Target, a PH domain-containing protein from Arenibacter (possibly just one domain of it): MQVFYEHDSDNKLIAKKNALELNNWIQHLVSTGEELELLVNIAKKLSEAQDMADRLKELALDNKLQLGVLYRYKNSMVNLHECEDMECDIYYVNKHEEYRASYCSILHTFSKIKVDFYNMILLLI

Starting binder, a nanobody (VHH) of 115 residues: QLQLVESGGGLVQAGGSMRLSCAASRNAKIYEMGWHRQAPGKQRELVAKIDRYDPDYADSVKGRFTISRDNTKNTVYLQMNSLKVEDTAVYYCAANDRINPGRYWGQGTQVTVSS

Structure prediction before any mutation:
Amino acid sequence: MQVFYEHDSDNKLIAKKNALELNNWIQHLVSTGEELELLVNIAKKLSEAQDMADRLKELALDNKLQLGVLYRYKNSMVNLHECEDMECDIYYVNKHEEYRASYCSILHTFSKIKVDFYNMILLLI
Amino acid sequence: QLQLVESGGGLVQAGGSMRLSCAASRNAKIYEMGWHRQAPGKQRELVAKIDRYDPDYADSVKGRFTISRDNTKNTVYLQMNSLKVEDTAVYYCAANDRINPGRYWGQGTQVTVSS
């Protein structure tokens, strides 16, 4: 019967959770980008929604940029598997929180802009 | 990489007004900007922040301070009205960059409110 060391298991578990979370962020932003494409096309068809179409296009560009940033971060996670000390581990935990904050800003903006857009549509119908 | 340049501080009498500005470097894509302040012997505290659309204010400045942002210039402004002696502090610009995630700080500008 093998006994697993708790320190190694804890570090591997954190790295696995962070990698899973990052993959979820990427999939969410891929889906958000697809939805933004549709919303831009809808807004373009409404003469009253030109400012909204511009806002949606700007968010679509931000979404693509954030995806690129997250893929860069994903590639850098290979170096996390090579971490040999606690300072390296702490560095990547702190960076993960900064990437989360940046990712969450897209979701917050998307949520707000959708409400604004749907309220605009409700006034037009 | 990301540099923040503050301007506008100085001396003002109580009840007066002052406008601070802060510009970020050209290549940043910033999703949130704001102002913090630190009075002597106290911890740095949030004053106001703004994402692309919505401002948020500390309770102590609501109704007196207005934050605004020019996203095309990556510049944030703080209009401070009805200034009180208690507003005396070093004011620091803060920005959160999307390209290299993290919070970035200016060097600070002194605001002194005399009675």

The site lies on the target's helices. One stretch runs from the charged Arg55, Glu58 and Asp62 through Leu65, Gln66 and Val69 to Arg72. Another includes Glu98, Tyr99, Ala101, Ser102, Ser105, Ile106, Thr109, Lys112 and Ile113. The starting binder meets this surface with Lys29 and Tyr31 in CDR1, Arg52, Tyr53 and Asp54 in CDR2, and Arg98, Ile99 and Pro101 in CDR3. Residues are numbered sequentially along each chain, not by an antibody scheme.

Every structure and outcome here reflects a computed view of the interface, not a laboratory measurement. Each variant is made from, and compared with, the working design, meaning the best one so far.

Does K29R reduce predicted binding to the target? In CDR1 of the starting binder, Lys29 forms a salt bridge with the target's Asp62 and rests against Leu65.

Result: No, it increases predicted binding, and K29R enters the working design. Arg29 keeps both contacts, adds a salt bridge to the target's Glu58 and reaches Leu61. The binder's Arg98 also settles against Asp62. Arginine's broad guanidinium group probably helps by sharing one positive charge between two acids a helical turn apart.

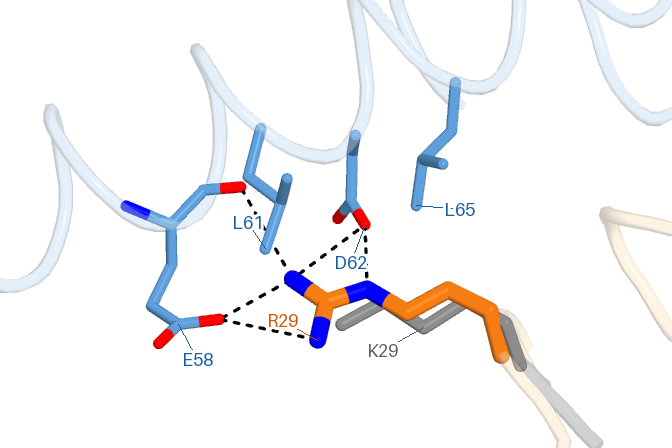
K29R, with the old side chain in gray, the new one in orange, and target residues Glu58, Leu61, Asp62 and Leu65 in blue. In every panel, a dashed line is a polar contact in that particular model; a bond that most other predictions lack is treated as absent in the text.

How does R98F affect this binder compared with the working design? Arg98, in CDR3, forms a salt bridge with the target's Asp62, lies against Ile106, and hydrogen bonds to Gln66, Ser105 and the backbone of Ser102.

Result: It is predicted to underperform the working design. Phe98 lies against Asp62, Leu65 and Gln66 but makes none of the polar bonds, and the binder's Ile99 loses contact with Leu65. Nonpolar bulk seems a poor substitute for a side chain that bonds to both stretches of the site.

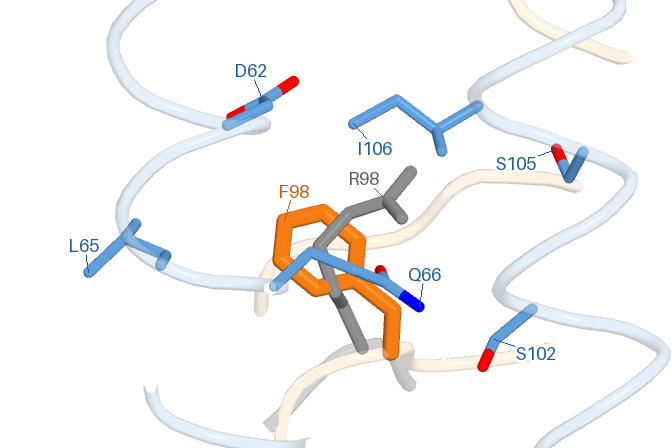
R98F with target residues Asp62, Leu65, Gln66, Ser102, Ser105 and Ile106.

How does the Y31S variant compare with the working design in predicted affinity? Tyr31, in CDR1, covers the target's Ala101, Ser102 and Ser105.

Result: It falls far short. The variant cannot be placed on the target with confidence, so its contacts are unknown. These small target residues plausibly leave a shallow surface that an aromatic ring can cover and serine cannot.

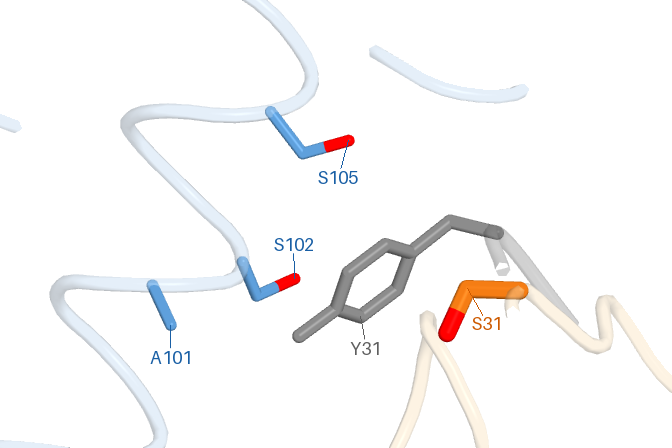
Y31S beside target residues Ala101, Ser102 and Ser105.

Does P101W tend to improve or spoil modelled binding? Pro101, in CDR3, nestles against the target's Val69, Glu98 and Tyr99.

Result: It spoils modelled binding badly, and no reliable pose emerges. Tryptophan may be too large for the space, and it also removes the backbone constraint that proline gives the loop.

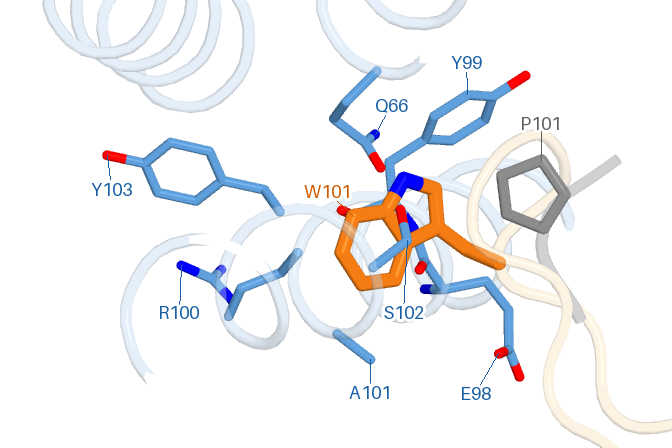
The P101W variant laid onto the earlier design's pose, near target residues including Gln66, Glu98, Tyr99 and Ser102.

Does Y53T reduce predicted binding? Tyr53, in CDR2, leans on the target's Arg55.

Result: No, predicted binding holds at about the same level, and the working design keeps Tyr53. Thr53 gives up Arg55 and only grazes the target's Lys112. This suggests that the tyrosine's contact adds little.

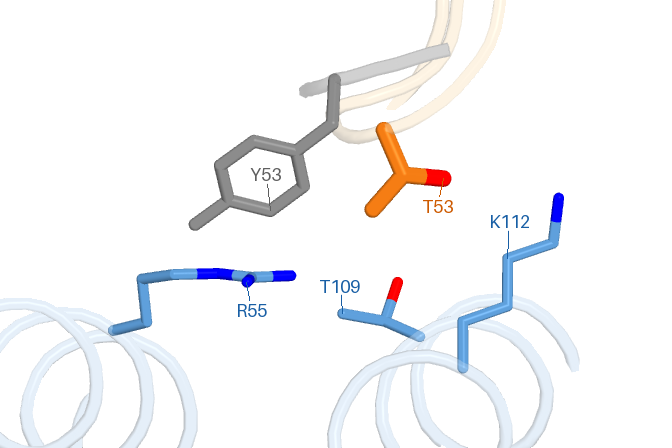
Y53T with target residues Arg55, Thr109 and Lys112.

How does N100G affect the binder? Asn100, in CDR3, makes only a glancing contact with the target's Arg72.

Result: It is predicted to underperform the working design by a wide margin, with no dependable placement on the target. The direct contact does not explain so large a loss. Asn100 may support the loop's shape between Ile99 and Pro101, which a flexible glycine could loosen.

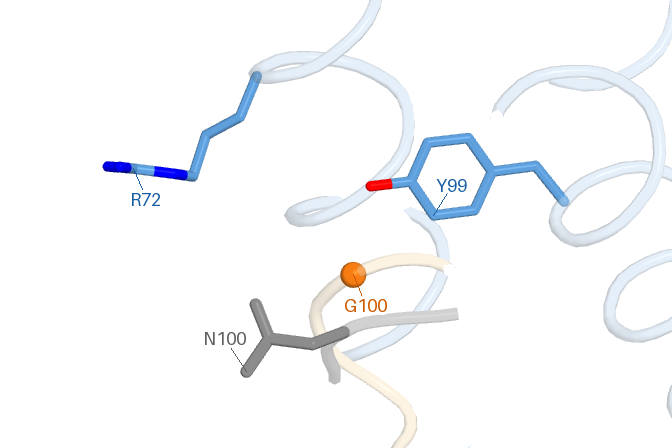
N100G near target residues Arg72 and Tyr99.

How does the R52H variant compare in expected affinity? Arg52, in CDR2, forms a salt bridge with the target's Glu58.

Result: It roughly matches the working design and is not carried forward. His52 only brushes the target's Asp62 and Thr109, and the binder's Arg98 no longer rests against Asp62. The salt bridge at position 52 thus appears dispensable, at least with histidine in its place.

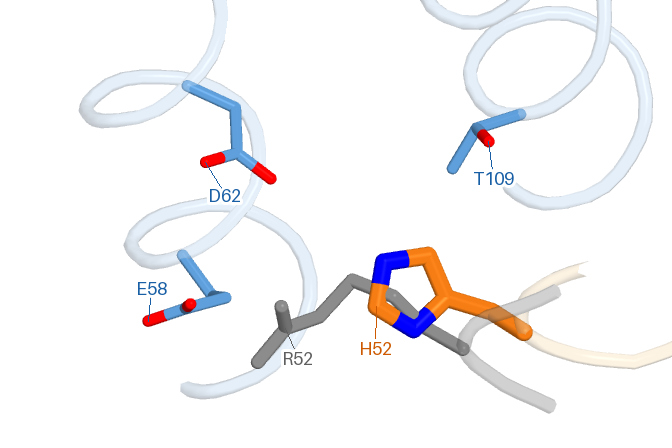
R52H with target residues Glu58, Asp62 and Thr109.

Does D51N tend to improve or spoil predicted binding? Asp51, in CDR2, is just within reach of the target's His108.

Result: It seems to do neither, so Asp51 stays. Asn51 is similarly peripheral, with a faint contact to the target's Thr109. The mutation removes a charge while preserving size, which suggests that the charge matters little in this design.

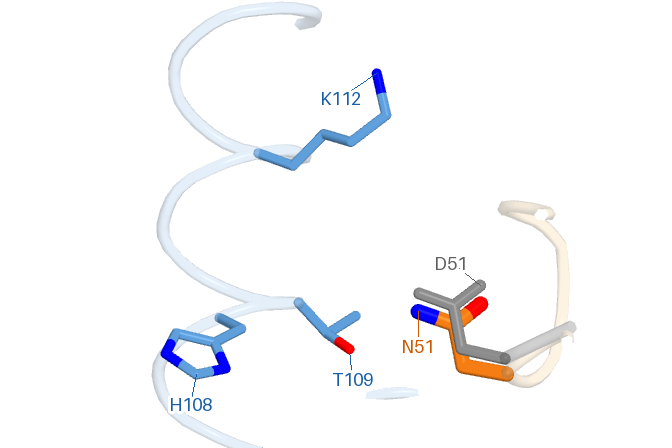
D51N near target residues His108, Thr109 and Lys112.

Does P101N reduce modelled binding? This mutation replaces the CDR3 proline that sits against the target's Val69, Glu98 and Tyr99.

Result: Yes, it reduces modelled binding sharply. Asn101 keeps Tyr99 and gains a hydrogen bond to the target's Ser102, but loses Val69 and Glu98. The binder's Ile99 also loses its contact with Leu65 and its backbone hydrogen bond to Arg72. Since both a large aromatic and a small polar residue fare badly, proline's compact, rigid ring probably serves both to fit the surface and to position its neighbours.

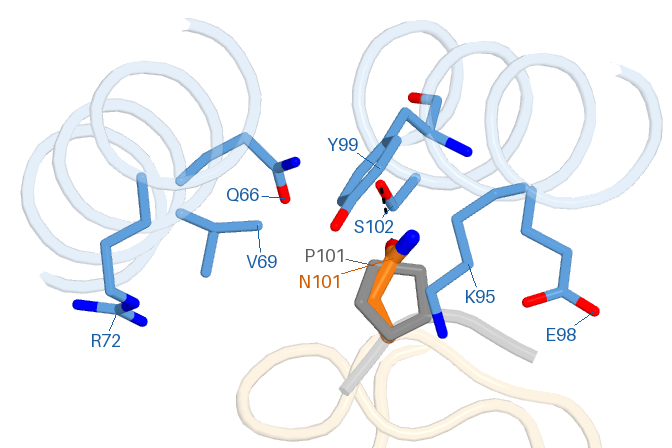
P101N among target residues including Val69, Arg72, Glu98, Tyr99 and Ser102.

What effect does G102Y have relative to the working design? The binder's Gly102, in CDR3, makes only marginal contact with the target's Glu98.

Result: The variant is predicted to do far worse, and its position on the target is uncertain. Glycine's slight contact does not account for this. The loop may need a backbone conformation that favors glycine, or there may be no room for a ring.

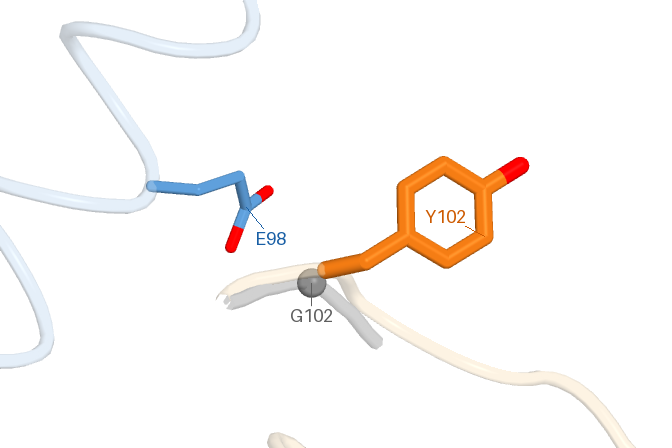
G102Y beside target residue Glu98.

How does the R52G variant compare in predicted affinity? It removes the CDR2 side chain that pairs with the target's Glu58.

Result: It falls far short of the working design and yields no trustworthy pose. The lost salt bridge is unlikely to be the whole reason, because histidine also loses it without evident cost. Glycine may leave a gap or make CDR2 too mobile.

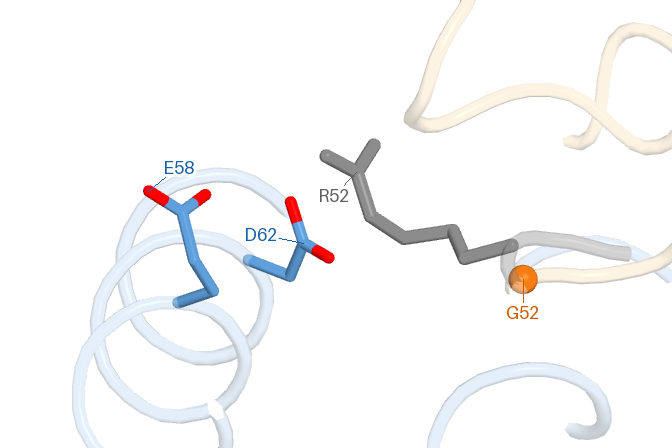
The R52G variant laid onto the earlier design's pose, with target residues Glu58 and Asp62.

Does Y53W tend to improve or spoil computed binding? The binder's Tyr53 lies against the target's Arg55.

Result: It improves computed binding, and the working design becomes K29R/Y53W. Trp53 keeps Arg55 and extends to the target's Glu58 and Thr109, although the binder's Arg98 stops pressing on Asp62. The larger indole probably helps by spanning both stretches of the site. Neither tyrosine nor threonine does so, which could explain why those two perform alike.

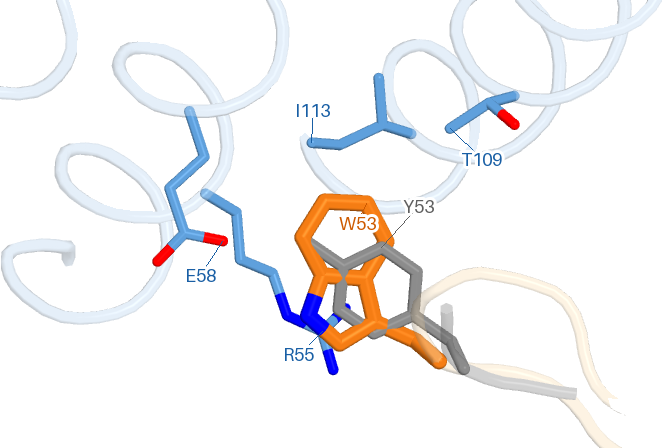
Y53W with target residues Arg55, Glu58, Thr109 and Ile113.

Does D54K reduce predicted binding? Asp54, next to the new tryptophan in CDR2, forms a salt bridge with the target's Lys112.

Result: Yes, predicted binding drops. Lys54 finds a different salt bridge, to the target's Asp116, but brings its positive charge close to Arg55. With both Arg55 and Lys112 nearby, this part of the target seems better suited to an acid.

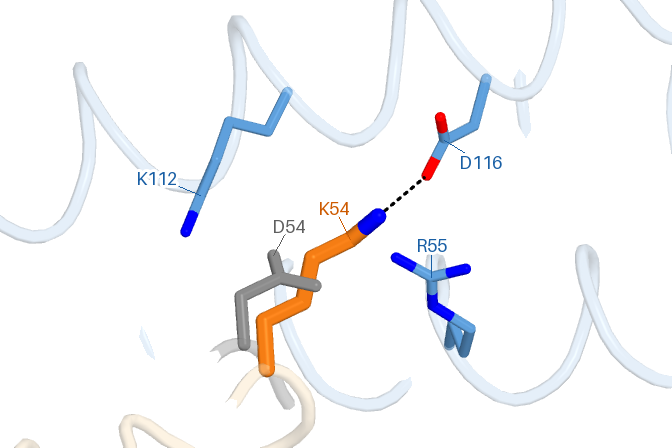
D54K with target residues Arg55, Lys112 and Asp116.

How does R52N affect the binder? In the current working design, Arg52 forms salt bridges with the target's Glu58 and Asp62 and also lies against the latter.

Result: It is predicted to underperform the working design. Asn52 makes no consistent contact with the target, probably because it is short and uncharged. Histidine may fill the space better, but it was tested alongside Tyr53, when Arg52 paired only with Glu58, so the comparison is indirect.

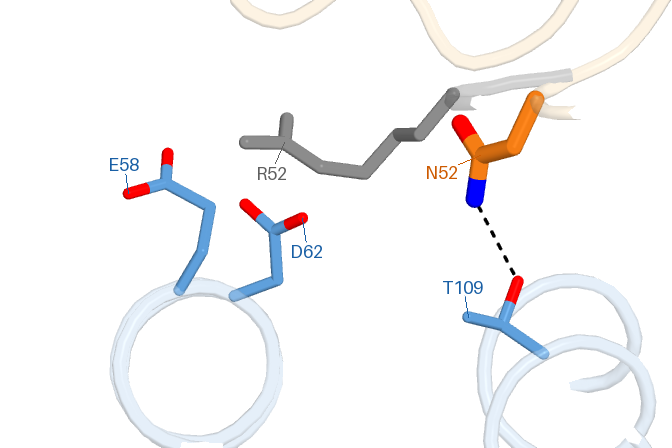
R52N near target residues Glu58, Asp62 and Thr109.

How does the R98Q variant compare in expected affinity? The binder's Arg98 now lies along the target's Leu65, Gln66 and Ile106, with hydrogen bonds to Gln66, Ser105 and the backbone of Ser102.

Result: It falls short of the working design. Gln98 hydrogen bonds to Gln66 and the backbone of Asp62, but loses Ser102, Ser105 and Ile106. Like phenylalanine, it engages only one side of the site, which suggests that arginine's reach matters along with its hydrogen bond donors.

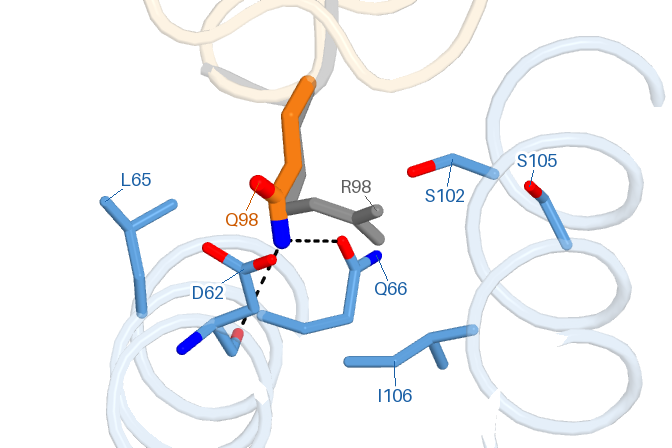
R98Q with target residues Asp62, Leu65, Gln66, Ser102, Ser105 and Ile106.

Does R52P tend to improve or spoil modelled binding? It replaces the CDR2 arginine that pairs with the target's Glu58 and Asp62.

Result: It spoils modelled binding severely. The binder adopts a different pose, in which Pro52 touches the target's Glu37 and makes a backbone hydrogen bond to Asn41, both outside the original site. Proline may distort CDR2 as well as removing the salt bridges.

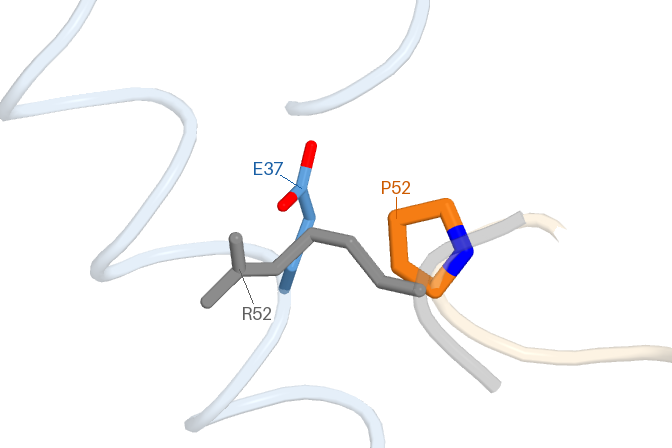
R52P with the old binder laid onto the new pose, beside target residue Glu37.

The best design overall is K29R/Y53W, which is predicted to bind far better than the starting nanobody and has a confidently modelled interface.

Final sequence: QLQLVESGGGLVQAGGSMRLSCAASRNARIYEMGWHRQAPGKQRELVAKIDRWDPDYADSVKGRFTISRDNTKNTVYLQMNSLKVEDTAVYYCAANDRINPGRYWGQGTQVTVSS

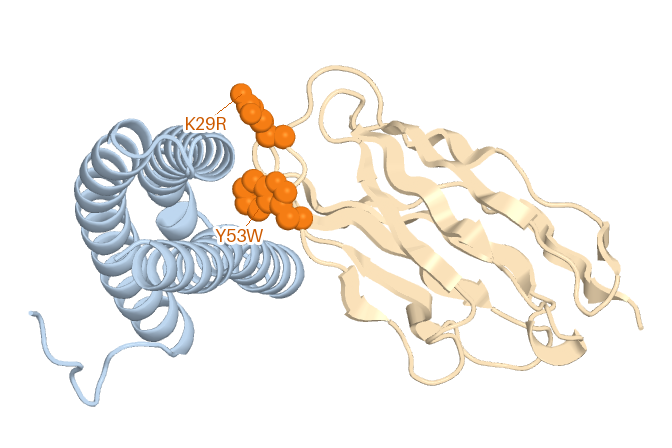
The whole final complex, with the target in pale blue, the binder in pale orange, and the side chains changed by K29R/Y53W as orange spheres.

The predictions favor a binder that matches the target's charges locally. Arginines at binder positions 29 and 52 face the acidic patch of Glu58 and Asp62. In the final complex, Arg52 pairs with both acids, while Arg29 holds Asp62 and Leu65 without its earlier reach to Glu58 and Leu61. The binder's Asp54 and Asp51 both pair with the target's Lys112. Asparagine at 51 and histidine at 52 are tolerated, though both were tested only before Y53W.

They also favor side chains that span or cover the helices: tryptophan at 53 from Arg55 to Thr109, arginine at 98 from Gln66 to Ser105, and tyrosine at 31 over Ser102 and Ser105. In CDR3, Pro101 fits against the target's Val69, Glu98 and Tyr99, while Ile99 contacts Leu65 and bonds through its backbone to Arg72.

The changes to avoid, according to these predictions, are shrinking Tyr31 to serine, reversing the charge at 54, giving up arginine's reach at 98, and placing glycine, proline or asparagine at 52. The binder's Asn100, Pro101 and Gly102 are best left intact. Asn100 and Gly102 hardly meet the target, yet the mutations tried there are very costly, probably because the interface depends on the shape of this loop.